Mutating a minibinder against an NLI interacting factor-like phosphatase

The starting design is a 64-residue minibinder with four helices, set against an NLI interacting factor-like phosphatase from Micromonosporaceae. Nothing here is measured: the structures are predictions, and each outcome comes from comparing computed interfaces.

Target sequence: MTALPPIWLLDVDGVLNVTSPAWGGVPDRHQVWSAADSYAYRFCWAPGLIDRIHDLHRDGVVEVVWCTTWCAEADLLERLWALPALRRAFTAPFRDAEASAAKLAAARQVLADGRRLVWTDDLEVPTGGPVYDELTAHGRALLIRPATSHGLRRRHLNEIEIFARNPSTGDA

Starting design: VSEEEREIEEELERNPIFRRLMERARESGDISEEAVLSAVRFMRKLGPKARREYIRALARALQQ

Computed backbone of the complex, before any changes:
Amino acid sequence: MTALPPIWLLDVDGVLNVTSPAWGGVPDRHQVWSAADSYAYRFCWAPGLIDRIHDLHRDGVVEVVWCTTWCAEADLLERLWALPALRRAFTAPFRDAEASAAKLAAARQVLADGRRLVWTDDLEVPTGGPVYDELTAHGRALLIRPATSHGLRRRHLNEIEIFARNPSTGDA
Amino acid sequence: VSEEEREIEEELERNPIFRRLMERARESGDISEEAVLSAVRFMRKLGPKARREYIRALARALQQ
């Protein structure tokens, strides 16, 4: 029996949109107009990273879900990066503290729903302590906290693919 | 005009948040024009996540 793919909660700023992508190759740059903020943000990303994420999602290896303050405007990113429409973990909150709580709640909800979790976020992913222990207790979560300036690297995507293709053991 | 000065001028022209702040500085004097320019310079030094946090905080403040 084929297990369902993990849910991959994906942040944008500090994960995909970074100052110095560490993926390799020539970065792409573009301005993204946010109507909500009335501001044009300068994005910088590694196109190879985006392509690899798209491939894993398209092939059913992972199910990517936006978990980012960009959720309400994620259609802009889907258009920019030629991604399909992806689910959003929440409506974008007004403040960073509210976003932090919403992101953690989304991570907990994935596990509560009986799905495996991949969570990539440069600030919100715990690296130890009680929350980390809670999320990782049963081997059903892969938590990745990339460096804010560099975002996800090839080794992170390799870890995600390995985790996704090797479901938790047991009678499932 | 230096490249930095050009980029700051573009920021003020392109983005309503900073344009509105400059208008308030000229009309009310509650803040100085130099304070607005300093805010633009500060924002330009931030990475993507911090910049978005800063811009969103300014947007909320301008709602009232």

The binder meets the target in two neighbouring areas. In one, binder residues Glu11, Asn15, Phe18, Met43 and Ile55 gather around the target's Tyr39, while the binder's Pro16 rests on target Trp33 and Ser38. In the other, the binder's fourth helix presents Lys49 to target Asp11 and Asp122, and Arg52 and Arg56 to target Asp37. Each mutant is made from the best design so far and compared with it.

The first mutation is I55L, in the fourth helix, where the binder's Ile55 lies against target Tyr39 and Tyr41. The I55L mutant's predicted affinity sinks far below that of the starting design. No reliable bound arrangement emerges, so there are no new contacts to read. Leucine has the same size and greasiness as isoleucine but branches one carbon farther out, which suggests that shape matters beside these rings. Ile55 stays.

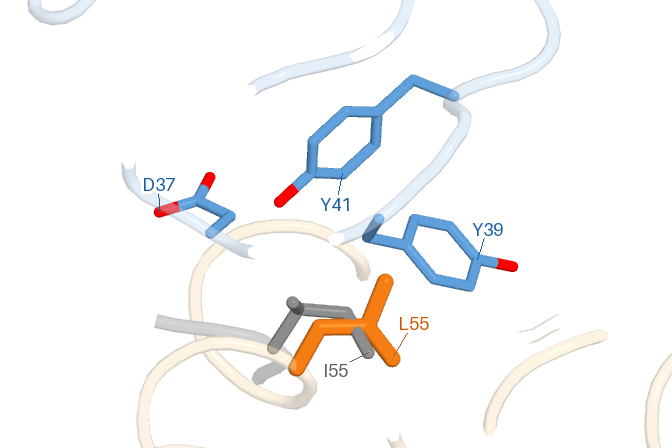
I55L beside target Asp37, Tyr39 and Tyr41, with the old side chain in gray, the new one in orange and target residues in blue. Each close-up shows one of several predicted models, with close polar atoms joined by dashes; the text counts only contacts that most of the models share.

R52V changes another residue of the fourth helix. The binder's Arg52 forms a salt bridge with target Asp37, leans on Tyr41 and Trp70, and hydrogen bonds to the side chain and backbone of Thr69. All told, the R52V mutant is predicted to bind the target more weakly, and it is set aside. Its placement on the target is uncertain, but a short, neutral valine presumably cannot replace arginine's reach, charge and hydrogen bond donors.

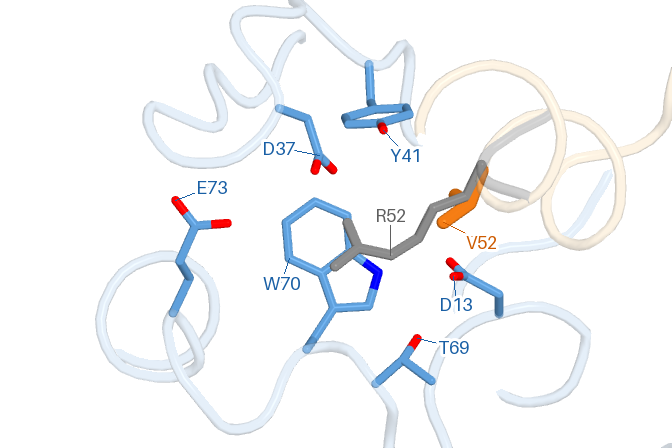
R52V with target Asp13, Asp37, Tyr41, Thr69, Trp70 and Glu73.

I55Y puts an aromatic ring in place of the binder isoleucine that touches target Tyr39 and Tyr41. With I55Y in place, modelled binding falls steeply, so isoleucine is retained. The binder cannot be positioned with confidence. Aromatic rings can stack well when they have room, but tyrosine may be too bulky or too polar here. Taken with leucine, it points to a site that fits isoleucine closely.

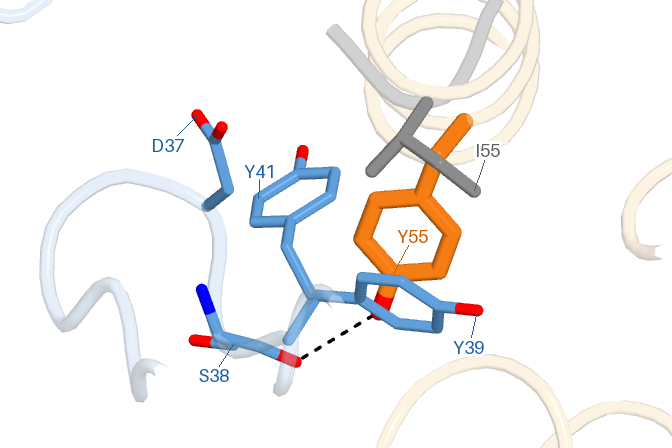
I55Y with target Asp37, Ser38, Tyr39 and Tyr41.

E11D shortens an acidic side chain in the first helix by one carbon. The binder's Glu11 both rests against target Tyr39 and hydrogen bonds to it. The E11D mutant's computed affinity rises above that of the starting design, making it the best design so far. The aspartate keeps the hydrogen bond, gives up the packing and forms a salt bridge with target Arg42. Elsewhere, binder Glu10 gains a hydrogen bond to target Gln31, and binder Arg52 settles against target Thr69. The shorter side chain may let the first helix sit more comfortably, although the gain cannot be assigned to any one contact.

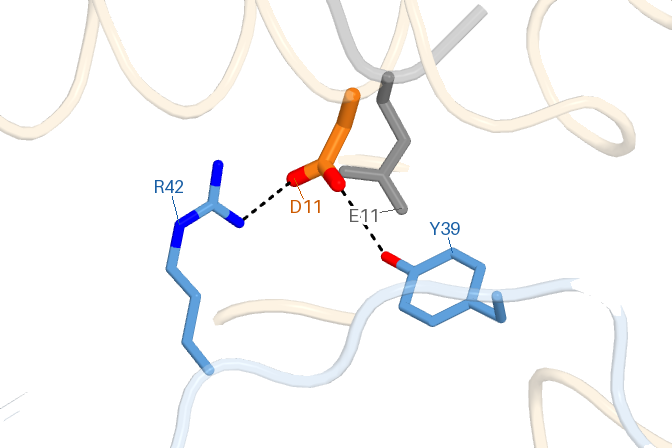
E11D with target Tyr39 and Arg42.

With E11D carried forward, N15E alters the loop after the first helix. The binder's Asn15 touches target Tyr39 and hydrogen bonds to the backbone of target Ala40. All told, the N15E mutant is expected to bind far more weakly, and it is dropped. There is no dependable model of its interface. An amide can donate a hydrogen bond whereas a charged carboxylate can only accept one, so glutamate may be unable to keep the backbone link.

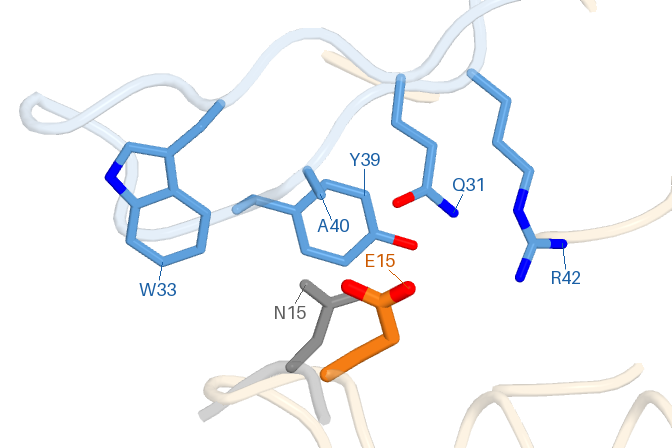
N15E with target Gln31, Trp33, Tyr39, Ala40 and Arg42.

D11I replaces the binder's new Asp11, which hydrogen bonds to target Tyr39 and pairs with target Arg42, with a hydrocarbon side chain. With D11I in place, predicted binding stays about level, and the best design so far keeps its aspartate. Isoleucine only grazes those target residues, and binder Arg44 is no longer close to the like charge of target Arg42. That relief might offset the lost bonds. Alternatively, the earlier gain may owe more to removing glutamate than to adding a salt bridge.

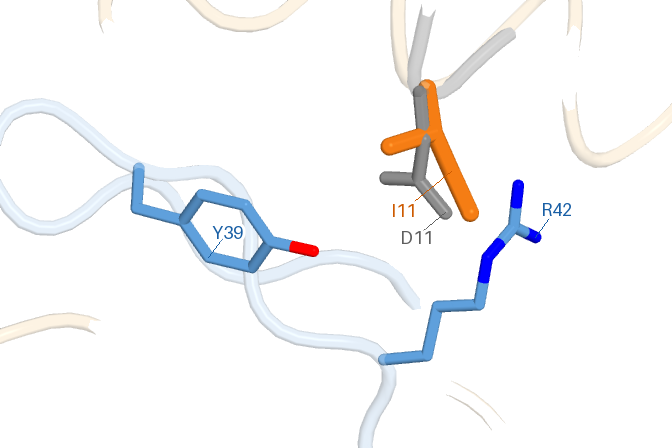
D11I with target Tyr39 and Arg42.

N15F returns to the binder's loop, exchanging the asparagine that contacts target Tyr39 and the Ala40 backbone for phenylalanine. The N15F mutant's predicted affinity drops far below that of the best design so far, and Asn15 remains. How this mutant would dock is unresolved. The phenyl ring is large and, like glutamate's carboxylate, has no hydrogen bond donor, which fits the idea that this position needs one.

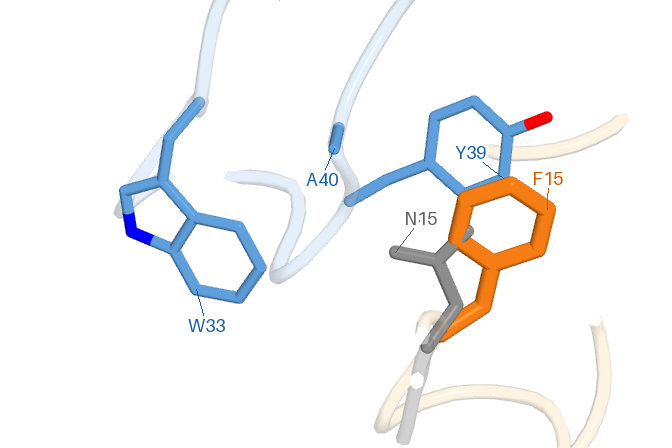
N15F with target Trp33, Tyr39 and Ala40.

E7Y lies in the first helix. In the best design so far, the binder's Glu7 engages target Arg42 through packing, a salt bridge and a hydrogen bond from its own backbone. All told, the E7Y mutant binds more weakly in the prediction and is not kept. Tyrosine still lies against Arg42, but the polar contacts disappear, as does the hydrogen bond from binder Glu10 to target Gln31. Packing alone seems a poor substitute for a complementary charge here.

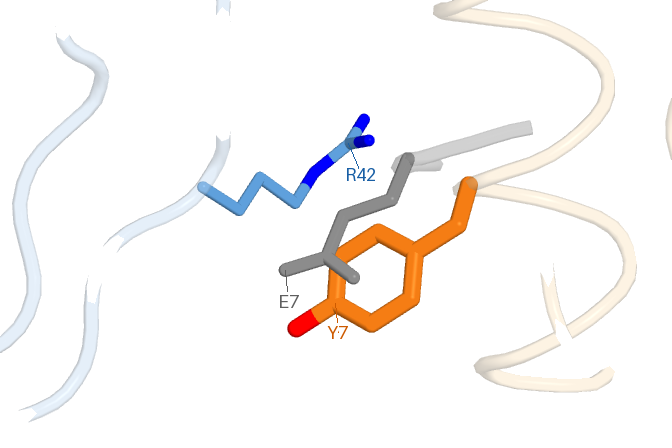
E7Y with target Arg42.

One helical turn along, E10N changes the binder's Glu10, which hydrogen bonds to target Gln31 and forms a salt bridge with target Arg42. With E10N in place, computed binding falls sharply, so glutamate stays. Asparagine makes no lasting contact with the target, and binder Glu7 stops packing against Arg42, although binder Arg60 comes to rest on target Arg95. Being shorter and neutral, asparagine probably can neither reach Gln31 nor hold Arg42.

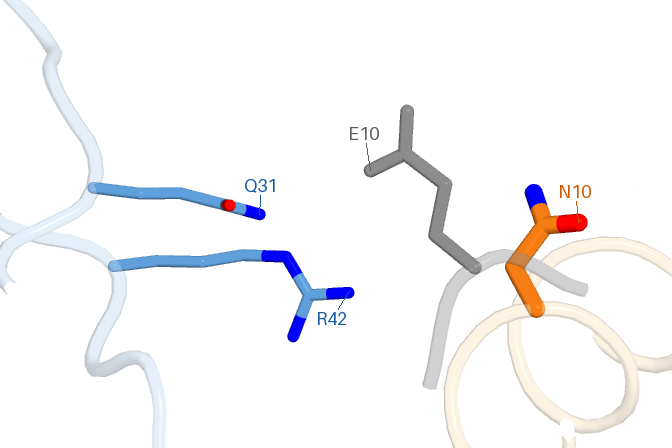
E10N with target Gln31 and Arg42.

R44D reverses a charge in the third helix, where the binder's Arg44 sits near the similarly positive target Arg42. The R44D mutant's modelled affinity sinks below that of the best design so far, and Arg44 is retained. Yet the aspartate does form a salt bridge with Arg42, so the contacts do not explain the result. Turning an apparent repulsion into an attraction need not improve the interface as a whole.

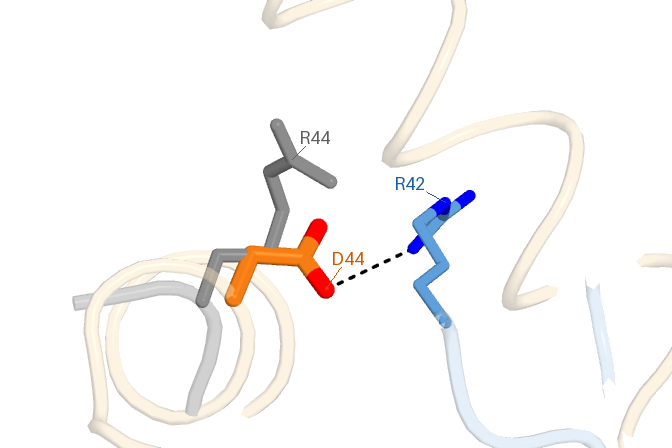
R44D with target Arg42.

E10S places a small hydroxyl side chain where the binder's Glu10 reaches target Gln31 and Arg42. All told, the E10S mutant is predicted to bind more weakly, and it too is discarded. Serine finds no consistent partner, while binder Arg60 again meets target Arg95. The loss is milder than with asparagine, perhaps because binder Glu7 keeps its packing, but both results suggest that glutamate's length and charge are useful.

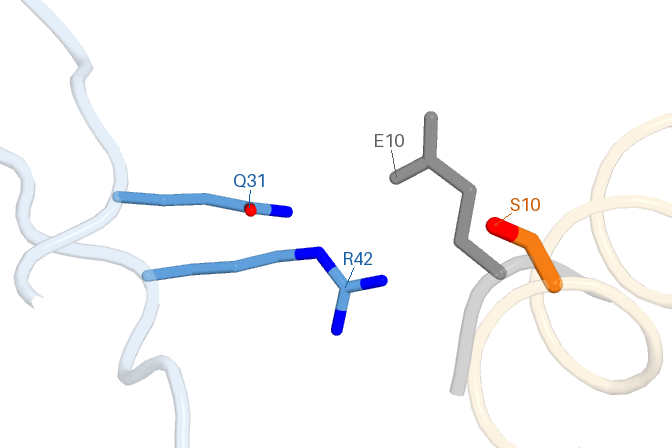
E10S with target Gln31 and Arg42.

V1M changes the binder's N-terminal residue, a valine with no regular contact with the target. With V1M in place, expected binding is essentially unchanged, and valine stays. Methionine does not engage the target either, which is probably why the exchange makes so little difference.

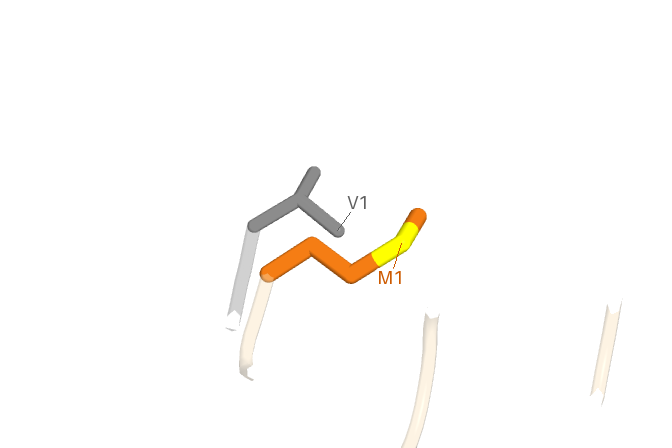
V1M, with no target residue near enough to be drawn.

R52I puts a branched hydrophobic residue in place of the binder's Arg52, which now pairs with target Asp37, lies along Tyr41, Thr69 and Trp70, and hydrogen bonds to Thr69. The R52I mutant's predicted affinity ends up far below that of the best design so far, so arginine remains. Isoleucine touches target Asp13 and Tyr41 but loses the salt bridge, the hydrogen bonds and the contact with Trp70. As with valine, the likely lesson is that this partly aromatic, partly acidic site suits a long side chain with a charged tip.

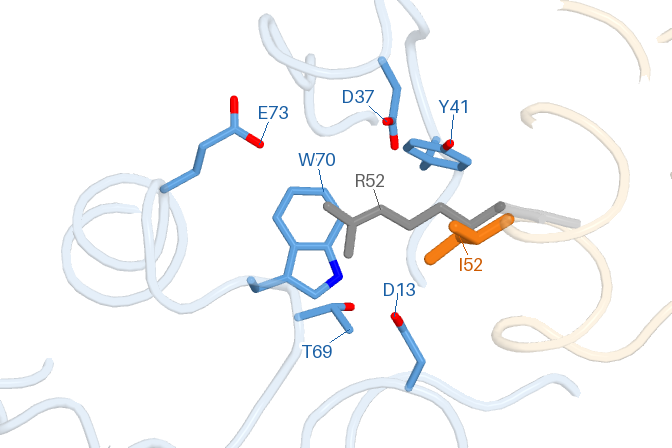
R52I with target Asp13, Asp37, Tyr41, Thr69, Trp70 and Glu73.

I17V trims one carbon from the binder's Ile17, a second-helix residue that sits against target Tyr39. All told, the I17V mutant is computed to bind more strongly, and it becomes the best design so far. Valine keeps the contact with Tyr39. Farther away, binder Arg52 gains a salt bridge with target Glu73 while losing its packing on Thr69, and binder Pro48 leaves target Val18. The smaller residue may allow the binder to shift a little, though its own contacts reveal no cause.

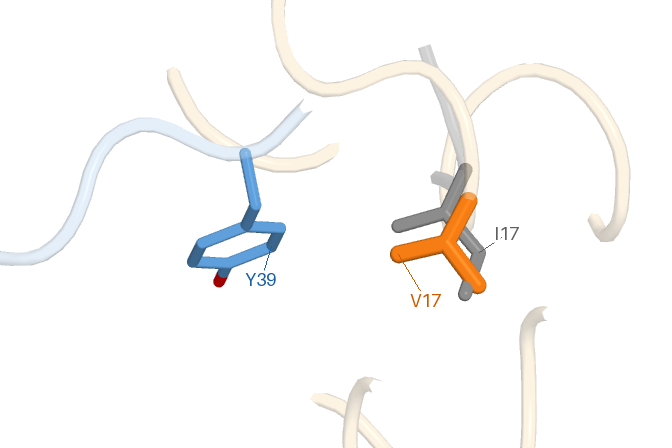
I17V with target Tyr39.

On the design carrying E11D and I17V, N15Q lengthens the binder's loop amide, which touches target Tyr39 and hydrogen bonds to the Ala40 backbone. With N15Q in place, predicted binding rises, and this mutant takes over as the best design so far. Glutamine preserves those contacts and also packs against Ala40, while binder Asp11 loses its hydrogen bond to Tyr39. Unlike glutamate and phenylalanine, glutamine retains an amide donor, and its extra carbon probably improves the fit. The contrast with similarly sized glutamate is instructive, although that mutant lacks I17V.

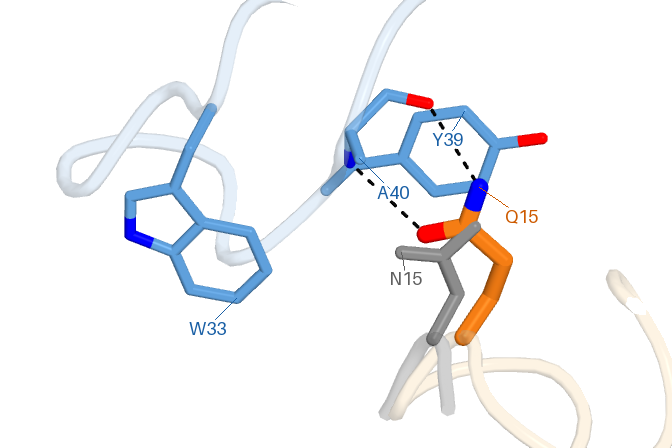
N15Q with target Trp33, Tyr39 and Ala40.

E7Y now recurs in a design that also holds I17V and N15Q. The binder's Glu7 still has its packing, salt bridge and backbone hydrogen bond with target Arg42. The E7Y mutant's predicted affinity again sinks below that of the best design so far, and glutamate is kept. Tyrosine retains only the packing, and binder Glu10 once more loses its bond to target Gln31. Seeing the same pattern in both backgrounds strengthens the inference that these polar contacts matter.

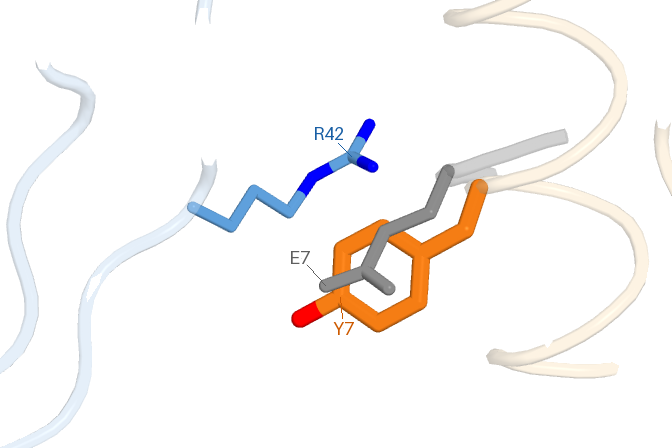
E7Y with target Arg42.

The best design overall carries E11D, N15Q and I17V. It has a confidently modelled interface and is predicted to bind far better than the starting design.

Final design: VSEEEREIEEDLERQPVFRRLMERARESGDISEEAVLSAVRFMRKLGPKARREYIRALARALQQ

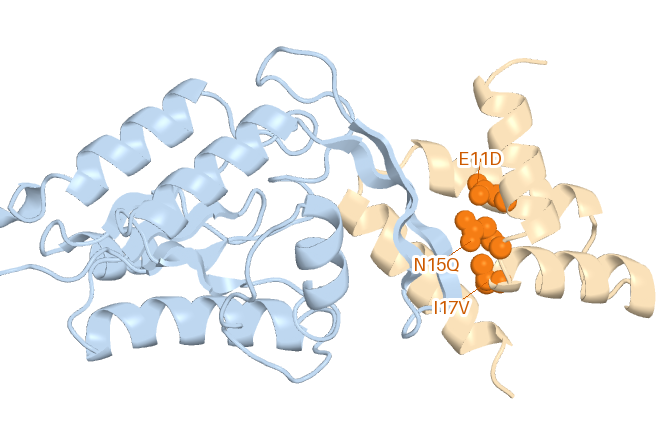
The whole final complex, with the target in pale blue, the binder in pale orange and the side chains changed by E11D, N15Q and I17V as orange spheres.

The predictions favor a binder that fits closely around the target's Tyr39 and meets the charges on either side of it. Near that ring, binder position 55 does best with isoleucine rather than leucine or tyrosine, and position 17 prefers valine to isoleucine. Position 15 favors an amide that can bond to the target's Ala40 backbone, glutamine above asparagine, with glutamate and phenylalanine to be avoided.

Facing target Arg42 and Gln31, the predictions favor glutamate at binder positions 7 and 10, over tyrosine at the former and short neutral residues at the latter. Binder position 11 is more permissive, since aspartate improves on glutamate and isoleucine does about as well as aspartate. An added acid is not always welcome, as aspartate at position 44 shows. Among target Asp37, Tyr41, Thr69, Trp70 and Glu73, binder position 52 favors arginine over short hydrophobic residues. The binder's Lys49 and Arg56 also pair with target acids, and its Pro16 and Phe18 rest on target aromatic rings, but no mutant tests how much they contribute.